The target is a peptidylprolyl isomerase from Mesangiospermae.

Target sequence: MGISPLMVMWLVAIHYYGRLAAKQGWRFDSTYDHKDETGEPIPFSFILGSGKVISGIESAVRSMKVGGLRRVIIPPSQGYQNTSQEPLPPNYFDRQRLFTTIFNPTRLANGEGATLGTVIFDIELVSLRHL

Starting binder sequence: EEEISDEEYAELLRAFDSFEAAEAAVARWIAKRDPAVYDYEIDRSGDDLYSITFSREGKPKYTAELLEKDGKFYVVRIRRRR

Structure prediction before any mutation:
């Protein structure tokens, strides 16, 4: 598969708060907690359409303007499909708690799969750069 | 808007320990019944009354009304816009 000369690639940077609905809105990650050496929050960067980020976030970002804020509820079908999709909590225990909840085999067998992976994201679009 | 009968959200008719817990429970209920990405906005409609409006593509689809009483939160009603 090749990239068409008409394809436009965008480098996106966002700030976010991520919460898990199945854990009473537990905040599993926030870029505002990821600080550089000067104490400034480090935004999360990704290439739009790369397939690395959960599709609910990509969908939300496509309709945003720089400086815009959205608070979105993302259903499981557009949330985490596996343990490799970003954004990933940097803390190992938070990652484990998140994914052991979403992919809990007992709860999935009990029919909770339609709701277990529901995530709530507050998203700020920090920058958008054409590549 | 039409009011959704209490039987349809009976699992939400309980005391929640925080606004965030009630919010999360409503979000899961919506994801189960009408899965999509929603924006939502919280408005305070009285001293102890809150409303959460869930919108899809800029169009309101659901409103959940919450009551705070004695440090607990209760889902009072859910309405749907056609």
């Amino acid at each position: 598969m090749g990239i068409s000369p008409l394809m436009v690639m965008w480098l996106v940077a966002i700030h976010y708060y991520g919460r898990l609905a199945a854990k009473q809105g537990w905040r599993f990650d926030s870029t505002y907690d990821h600080k550089d050496e000067t104490g400034e929050p480090i935004p999360f960067s990704f290439i739009l359409g790369s397939g690395k980020v959960i599709s609910g976030i990509e969908s939300a970002v496509r309709s945003m303007k720089v400086g815009g804020l959205r608070r979105v509820i993302i259903p499981p079908s557009q949330g985490y499909q596996n343990t490799s999709q970003e954004p990933l909590p940097p803390n190992y225990f938070d990652r484990q708690r998140l994914f052991t909840t979403i992919f809990n085999p007992t709860r999935l067998a009990n029919g909770e799969g339609a709701t277990l992976g529901t995530v709530i994201f507050d998203i700020e679009l920090v920058s958008l750069r054409h590549l | 808007e039409e009011e959704i009968s209490d039987e349809e959200y009976a699992e939400l008719l309980r005391a929640f320990d925080s606004f965030e817990a009630a919010e999360a429970a409503v979000a899961r209920w919506i994801a189960k019944r009408d899965p999509a990405v929603y924006d939502y906005e919280i408005d305070r409609s009285g001293d102890d009354l809150y409303s959460i409006t869930f919108s899809r593509e800029g169009k309101p689809k659901y409103t959940a009304e919450l009551l705070e009483k004695d440090g607990k939160f209760y889902v009072v009603r859910i309405r749907r816009r056609r």

All structures and changes in binding described here are computational predictions, and none has been confirmed by measurement.

The first design changes Y to L at position 38 and Y to E at position 40. Against the target, this form is predicted to perform far worse than the starting binder, which remains the incumbent. Both residues lie in the binder's first strand, where the backbones of Y38 and Y40 hydrogen bond to those of target I73 and R71, respectively. Y40 also rests against target R71, V72, I73 and I120 and hydrogen bonds to R19 and R71. The mutant cannot be placed reliably on the target, so its contacts are unknown. Losing the broad ring at position 40 may matter, but the two mutations cannot be judged separately.

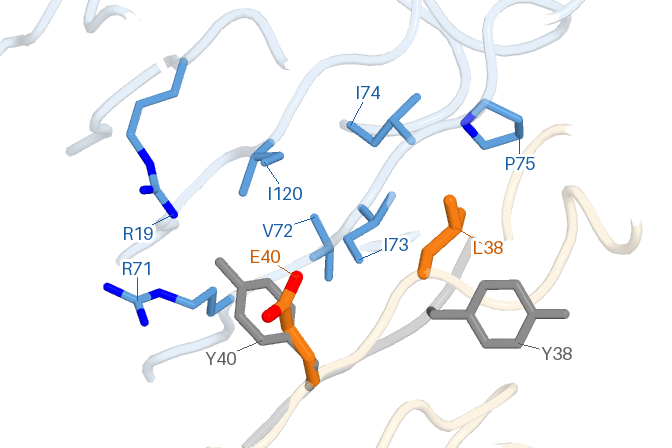
Y to L at position 38 and Y to E at position 40 are laid onto the earlier pose, with old side chains gray, new ones orange and target residues, including R19, R71, I73 and I120, blue. Here and below, any dashes link polar atoms that lie close in one sampled model; the description keeps to bonds found in a majority of the models.

The next design changes R to Q at position 14, E to D at position 20 and R to L at position 28. The computed verdict is an improved binder, and it becomes the incumbent. Position 14, in a loop, makes no lasting contact in either form. In the second helix, E20 only grazes the target, whereas the shorter D20 forms salt bridges with target R19 and R27. Further along, L28 keeps the packing of R28 against target A21 and T115. It gives up a salt bridge to target E112, a hydrogen bond to T115 and contact with A22, but also removes a positive charge from beside target R107. Better charge pairing and relief of repulsion could both contribute.

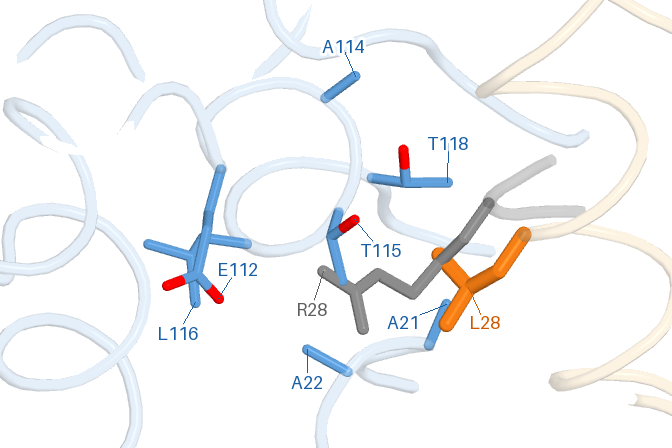
R to L at position 28 is shown with target A21, A22, E112 and T115.

Another design combines E to D at position 23, Y to L at position 38 and Y to E at position 40. Its predicted engagement with the target likely remains steady, and the incumbent stays. Binder position 23 switches its salt bridge from target R19 to R71. E40 loses much of the tyrosine's packing but gains a salt bridge to target R71, and the backbone bonds at positions 38 and 40 survive. The strand mutations that fared so poorly before are thus tolerated in different company, which suggests that their effect depends on the rest of the interface.

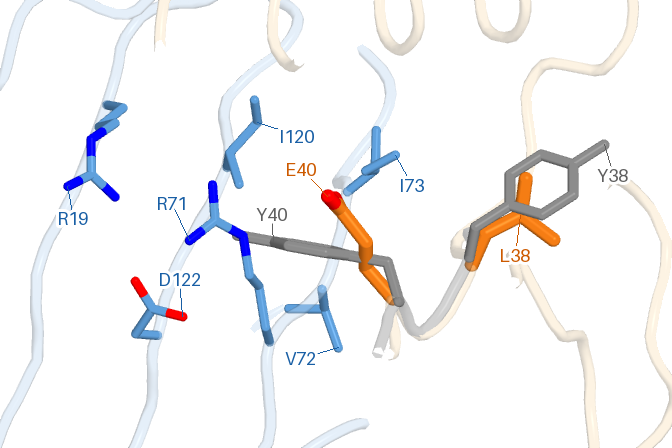
Y to L at position 38 and Y to E at position 40 are shown with target R19, R71, V72 and I73.

Introducing A to N at position 31 and Y to E at position 40 is predicted to raise binding, and both mutations pass into the incumbent. In the second helix, A31 scarcely reaches the target, while N31 lies against target P75 and T118 and hydrogen bonds to the latter. E40 keeps the backbone bond to target R71 and packs against R71 and I73, though the tyrosine's hydrogen bonds to target R19 and D122 disappear. Binder E23 also gains a salt bridge to target R71. Filling the space at position 31 is a plausible source of the gain, although that change is not tested alone.

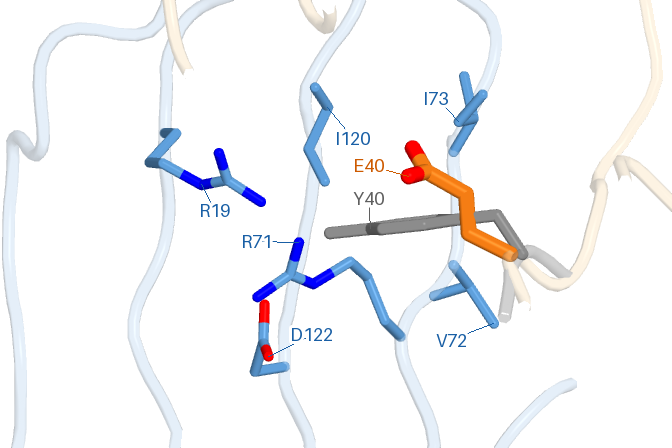
Y to E at position 40 is shown with target R19, R71, I73 and D122.

The double mutation of D to G at position 20 and I to F at position 42 reduces predicted affinity for the target and is not kept. G20 cannot form the aspartate's salt bridge with target R19, and glycine also tends to destabilize helices. In the first strand, I42 only brushes target R71, and F42 finds no steady partner. The lost charge pair is the more visible explanation.

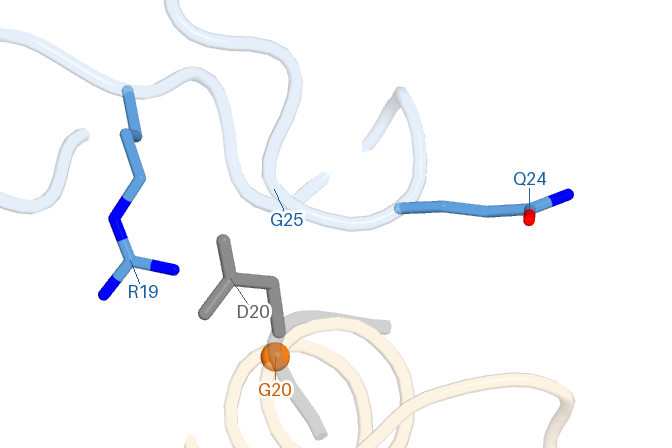
D to G at position 20 is shown with target R19, Q24 and G25.

Next come Y to R at position 38 and E to G at position 40. Compared with the incumbent, predicted binding is far weaker. Y38 and E40 hold the binder's strand alongside target I73 and R71, and the mutant has no dependable bound arrangement. Although backbone hydrogen bonds need no particular side chain, they do need an extended backbone. Glycine may loosen that shape, while arginine adds positive charge to a strand that binds near target R70 and R71.

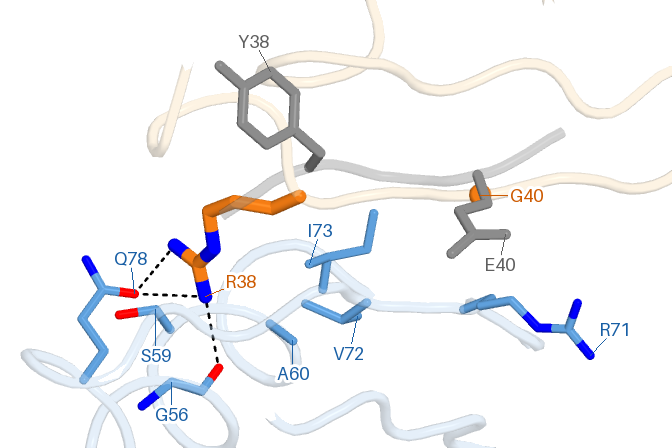
Y to R at position 38 and E to G at position 40 are shown with target R71, V72 and I73.

The following design changes D to Y at position 20, N to Y at position 31 and D to T at position 39. It is predicted to perform worse against the target than the incumbent. Y20 trades the salt bridge with target R19 for packing against R19, G25 and I120. Y31 leaves target P75 and T118 to hydrogen bond with Q78, and T39 exchanges the salt bridge with target R70 for packing and a backbone bond with R71. The whole binder shifts, and its A24 loses contact with target A21 and Q24. The new contacts apparently do not repay those lost.

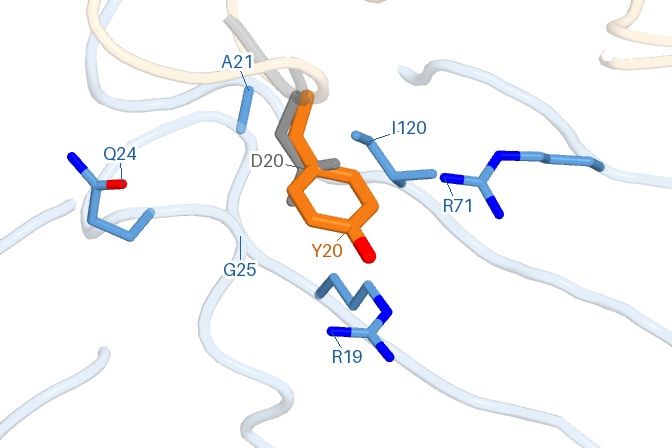
D to Y at position 20 is shown with target R19, G25 and I120, with the old binder laid onto the new pose.

For E to D at position 23 with A to G at position 24, the computed verdict is a severely impaired binder. D23 retains the salt bridges to target R19 and R71. G24, however, lacks the methyl group that alanine sets against target A21 and Q24, and binder K32 loses touch with target T115. Poorer packing and a more flexible helix make the glycine the likelier cause, though the shorter acid may contribute.

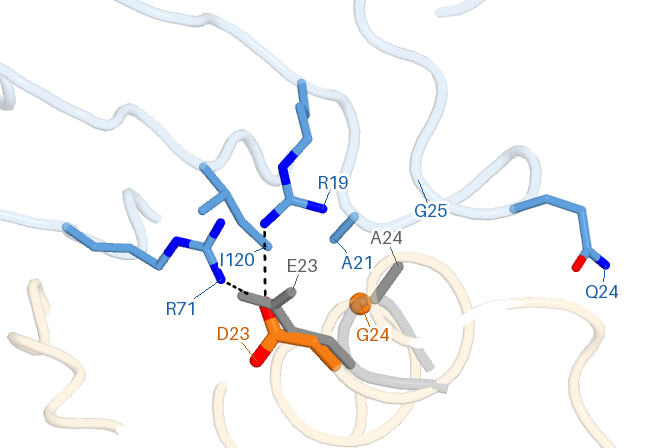
E to D at position 23 and A to G at position 24 are shown with target R19, A21, Q24 and R71.

With L to S at position 28 and F to Y at position 54, modelled engagement with the target likely fades. In the incumbent, L28 covers target A21, T115 and T118, a surface the small, polar serine hardly reaches. Position 54, in the second strand, meets target I73 with either ring. The contacts point to lost hydrophobic packing at position 28, without excluding a cost from the added hydroxyl at 54.

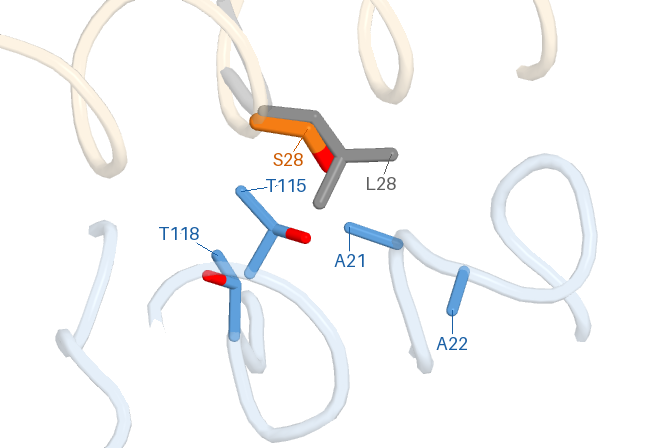
L to S at position 28 is shown with target A21, T115 and T118.

Introducing D to Y at position 20, A to L at position 27 and D to Y at position 39 is expected to lower binding sharply. The two aspartates pair with target R19 and R70, respectively, and binder A27 sits against target I73. No credible complex emerges for the mutant. Removing both charge pairs while crowding a close contact could explain this, but the share of each mutation is unknown.

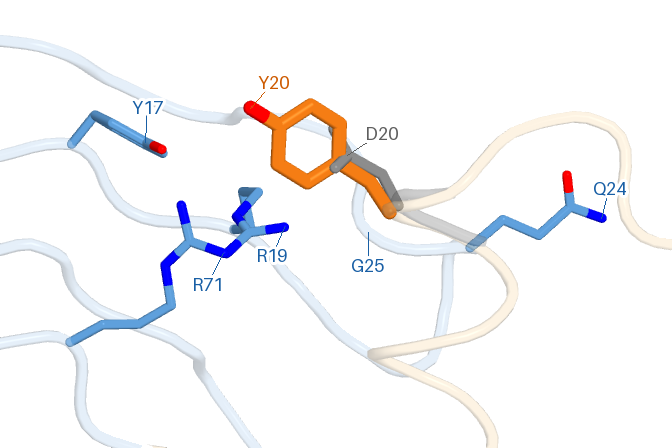
D to Y at position 20 is laid onto the earlier pose beside target R19, Q24 and G25.

The combination of D to E at position 20 and V to I at position 37 is about neutral with respect to predicted affinity, so the incumbent stays. E20 loses the salt bridge to target R19. In the loop before the first strand, I37 keeps the valine's contact with target V72 and extends to G56 and Q78. A loss and a gain may cancel, or both may be small.

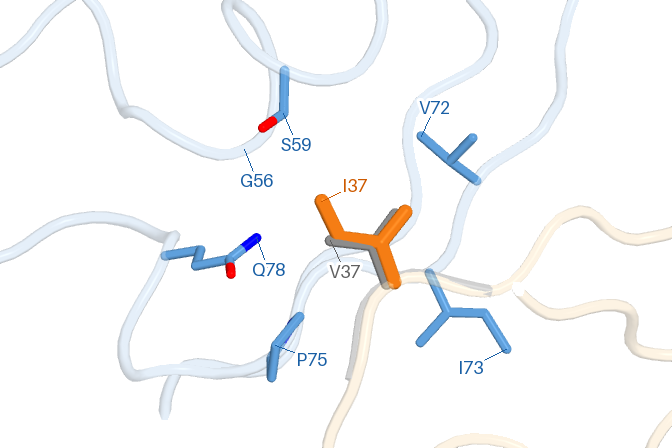
V to I at position 37 is shown with target G56, V72 and Q78.

Another design carries A to V at position 24, K to D at position 32 and I to E at position 42. Its predicted binding is far weaker than the incumbent's. Before mutation, binder A24 fits against target A21 and Q24, K32 leans on target T115, and I42 lies at the fringe by target R71. Afterward, the binder's placement is too uncertain to read contacts. Valine is bulkier than alanine and less suited to a helix, so crowding at position 24 is plausible, but the two new acids could also be responsible.

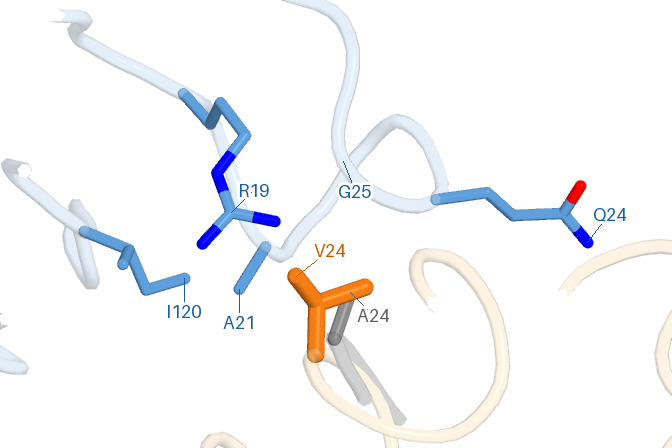
A to V at position 24 is shown with target A21, Q24 and I120.

The design with N to K at position 31 and F to Y at position 54 is predicted to perform far worse than the incumbent. It yields no trustworthy complex to compare with the contacts of N31 at target P75 and T118, or of F54 at target I73. A long, charged lysine may suit this largely nonpolar patch poorly. Both designs containing Y54 lose ground, however, so its hydroxyl remains suspect too.

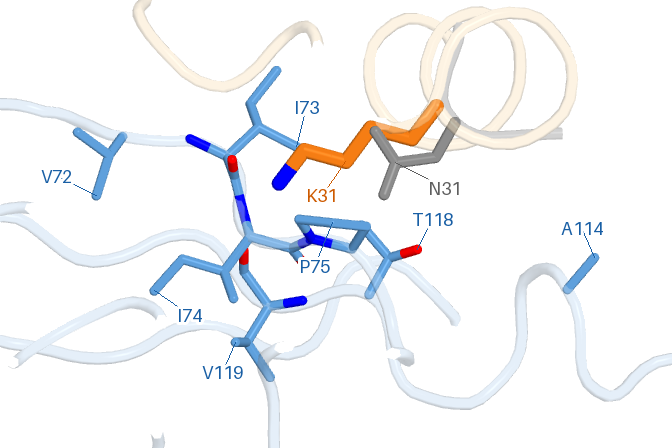
N to K at position 31 is laid onto the earlier pose beside target I73, P75 and T118.

For A to R at position 21 with E to Y at position 40, the predicted verdict is an impaired binder. Binder R21 keeps the alanine's contact with target Q24 and adds a hydrogen bond to it. Y40 recovers its broad packing and its hydrogen bonds to target R19 and D122. Meanwhile, binder E23 loses its salt bridge to target R71, and Y38 its packing against target I73. Those losses may outweigh the gains, but the contacts do not clearly explain the result.

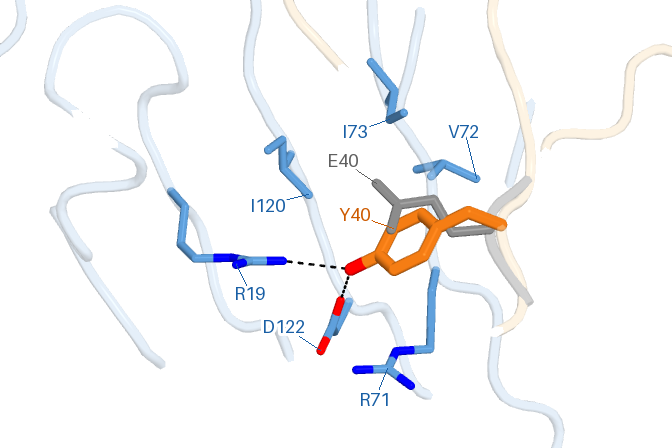
E to Y at position 40 is shown with target R19, R71, I73 and D122.

With D to E at position 20, A to I at position 24 and Y to W at position 38, predicted engagement likely fades steeply. Each new residue keeps its predecessor's partners: E20 pairs with target R19, I24 meets target A21 and Q24, and W38 holds target I73. Further along the helix, however, N31 and K32 lose their packing against target T118 and T115. The bulkier residue at position 24 may be levering that end of the helix away.

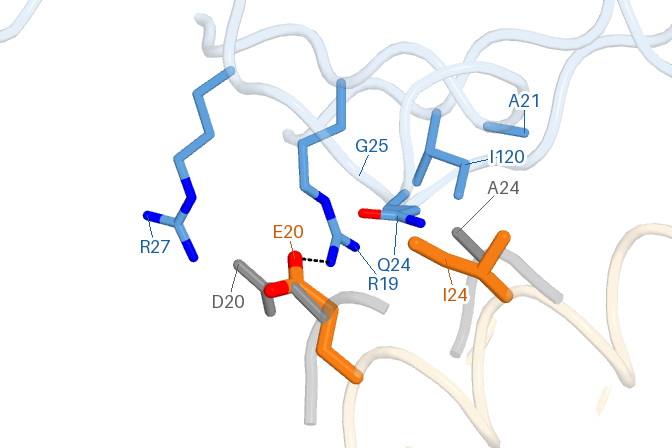
A to I at position 24 and D to E at position 20 are shown with target R19, A21 and Q24.

Introducing N to L at position 31 and E to V at position 40 is predicted to raise binding, and this design becomes the incumbent. L31 gives up the hydrogen bond to target T118 but keeps the packing against P75 and T118 and reaches I73 as well. V40 preserves the backbone bond to target R71 and the contacts with R71 and I73, while binder V37 moves from target V72 to P75. Leucine plausibly suits the nonpolar patch better, and valine favors a strand conformation, so either or both may help.

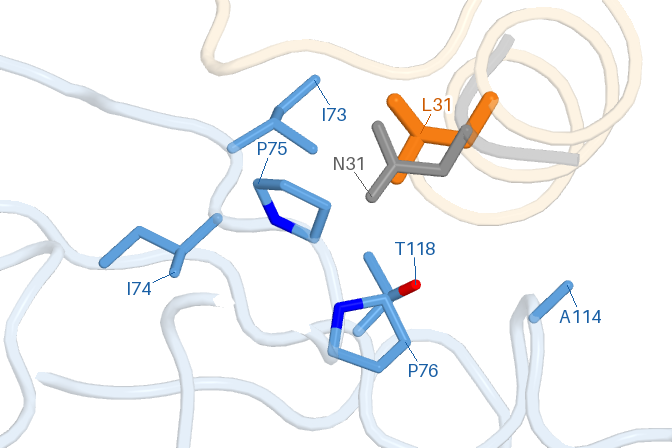
N to L at position 31 is shown with target I73, P75 and T118.

This last design is the best overall and is predicted to bind far better than the starting binder. It carries R to Q at position 14, E to D at position 20, R to L at position 28, A to L at position 31 and Y to V at position 40.

Final binder sequence: EEEISDEEYAELLQAFDSFDAAEAAVALWILKRDPAVYDVEIDRSGDDLYSITFSREGKPKYTAELLEKDGKFYVVRIRRRR

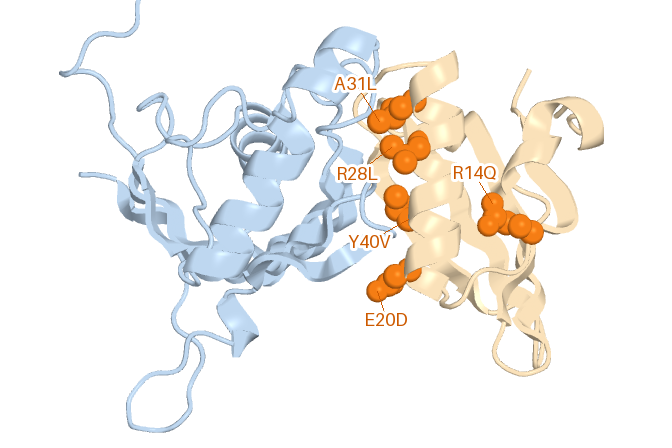
The final complex is shown with the target pale blue, the binder pale orange and the side chains that differ from the start as orange spheres.

Against this target, the predictions favor a binder that pairs one strand with target R71 to I73 and lays a helix beside it. Binder positions 38 and 40 supply the backbone bonds, and a compact, strand-forming valine serves at 40 without any need for a large ring. Acids at binder positions 20, 23 and 39 complement target R19, R71 and R70. Alanines at binder positions 24 and 27 allow a close approach, while leucines at 28 and 31 cover target A21, I73, P75, T115 and T118. Binder A21, K32, V37 and F54 complete the packing.

The predictions disfavor designs that put glycine in the contacting helix or strand, add bulk at position 24 or 27, remove the acid at 20 or 39, or use serine at 28, lysine or tyrosine at 31, or tyrosine at 54. Because every mutation is tried alongside others, these preferences are inferences from combinations, and they may change with the surrounding sequence.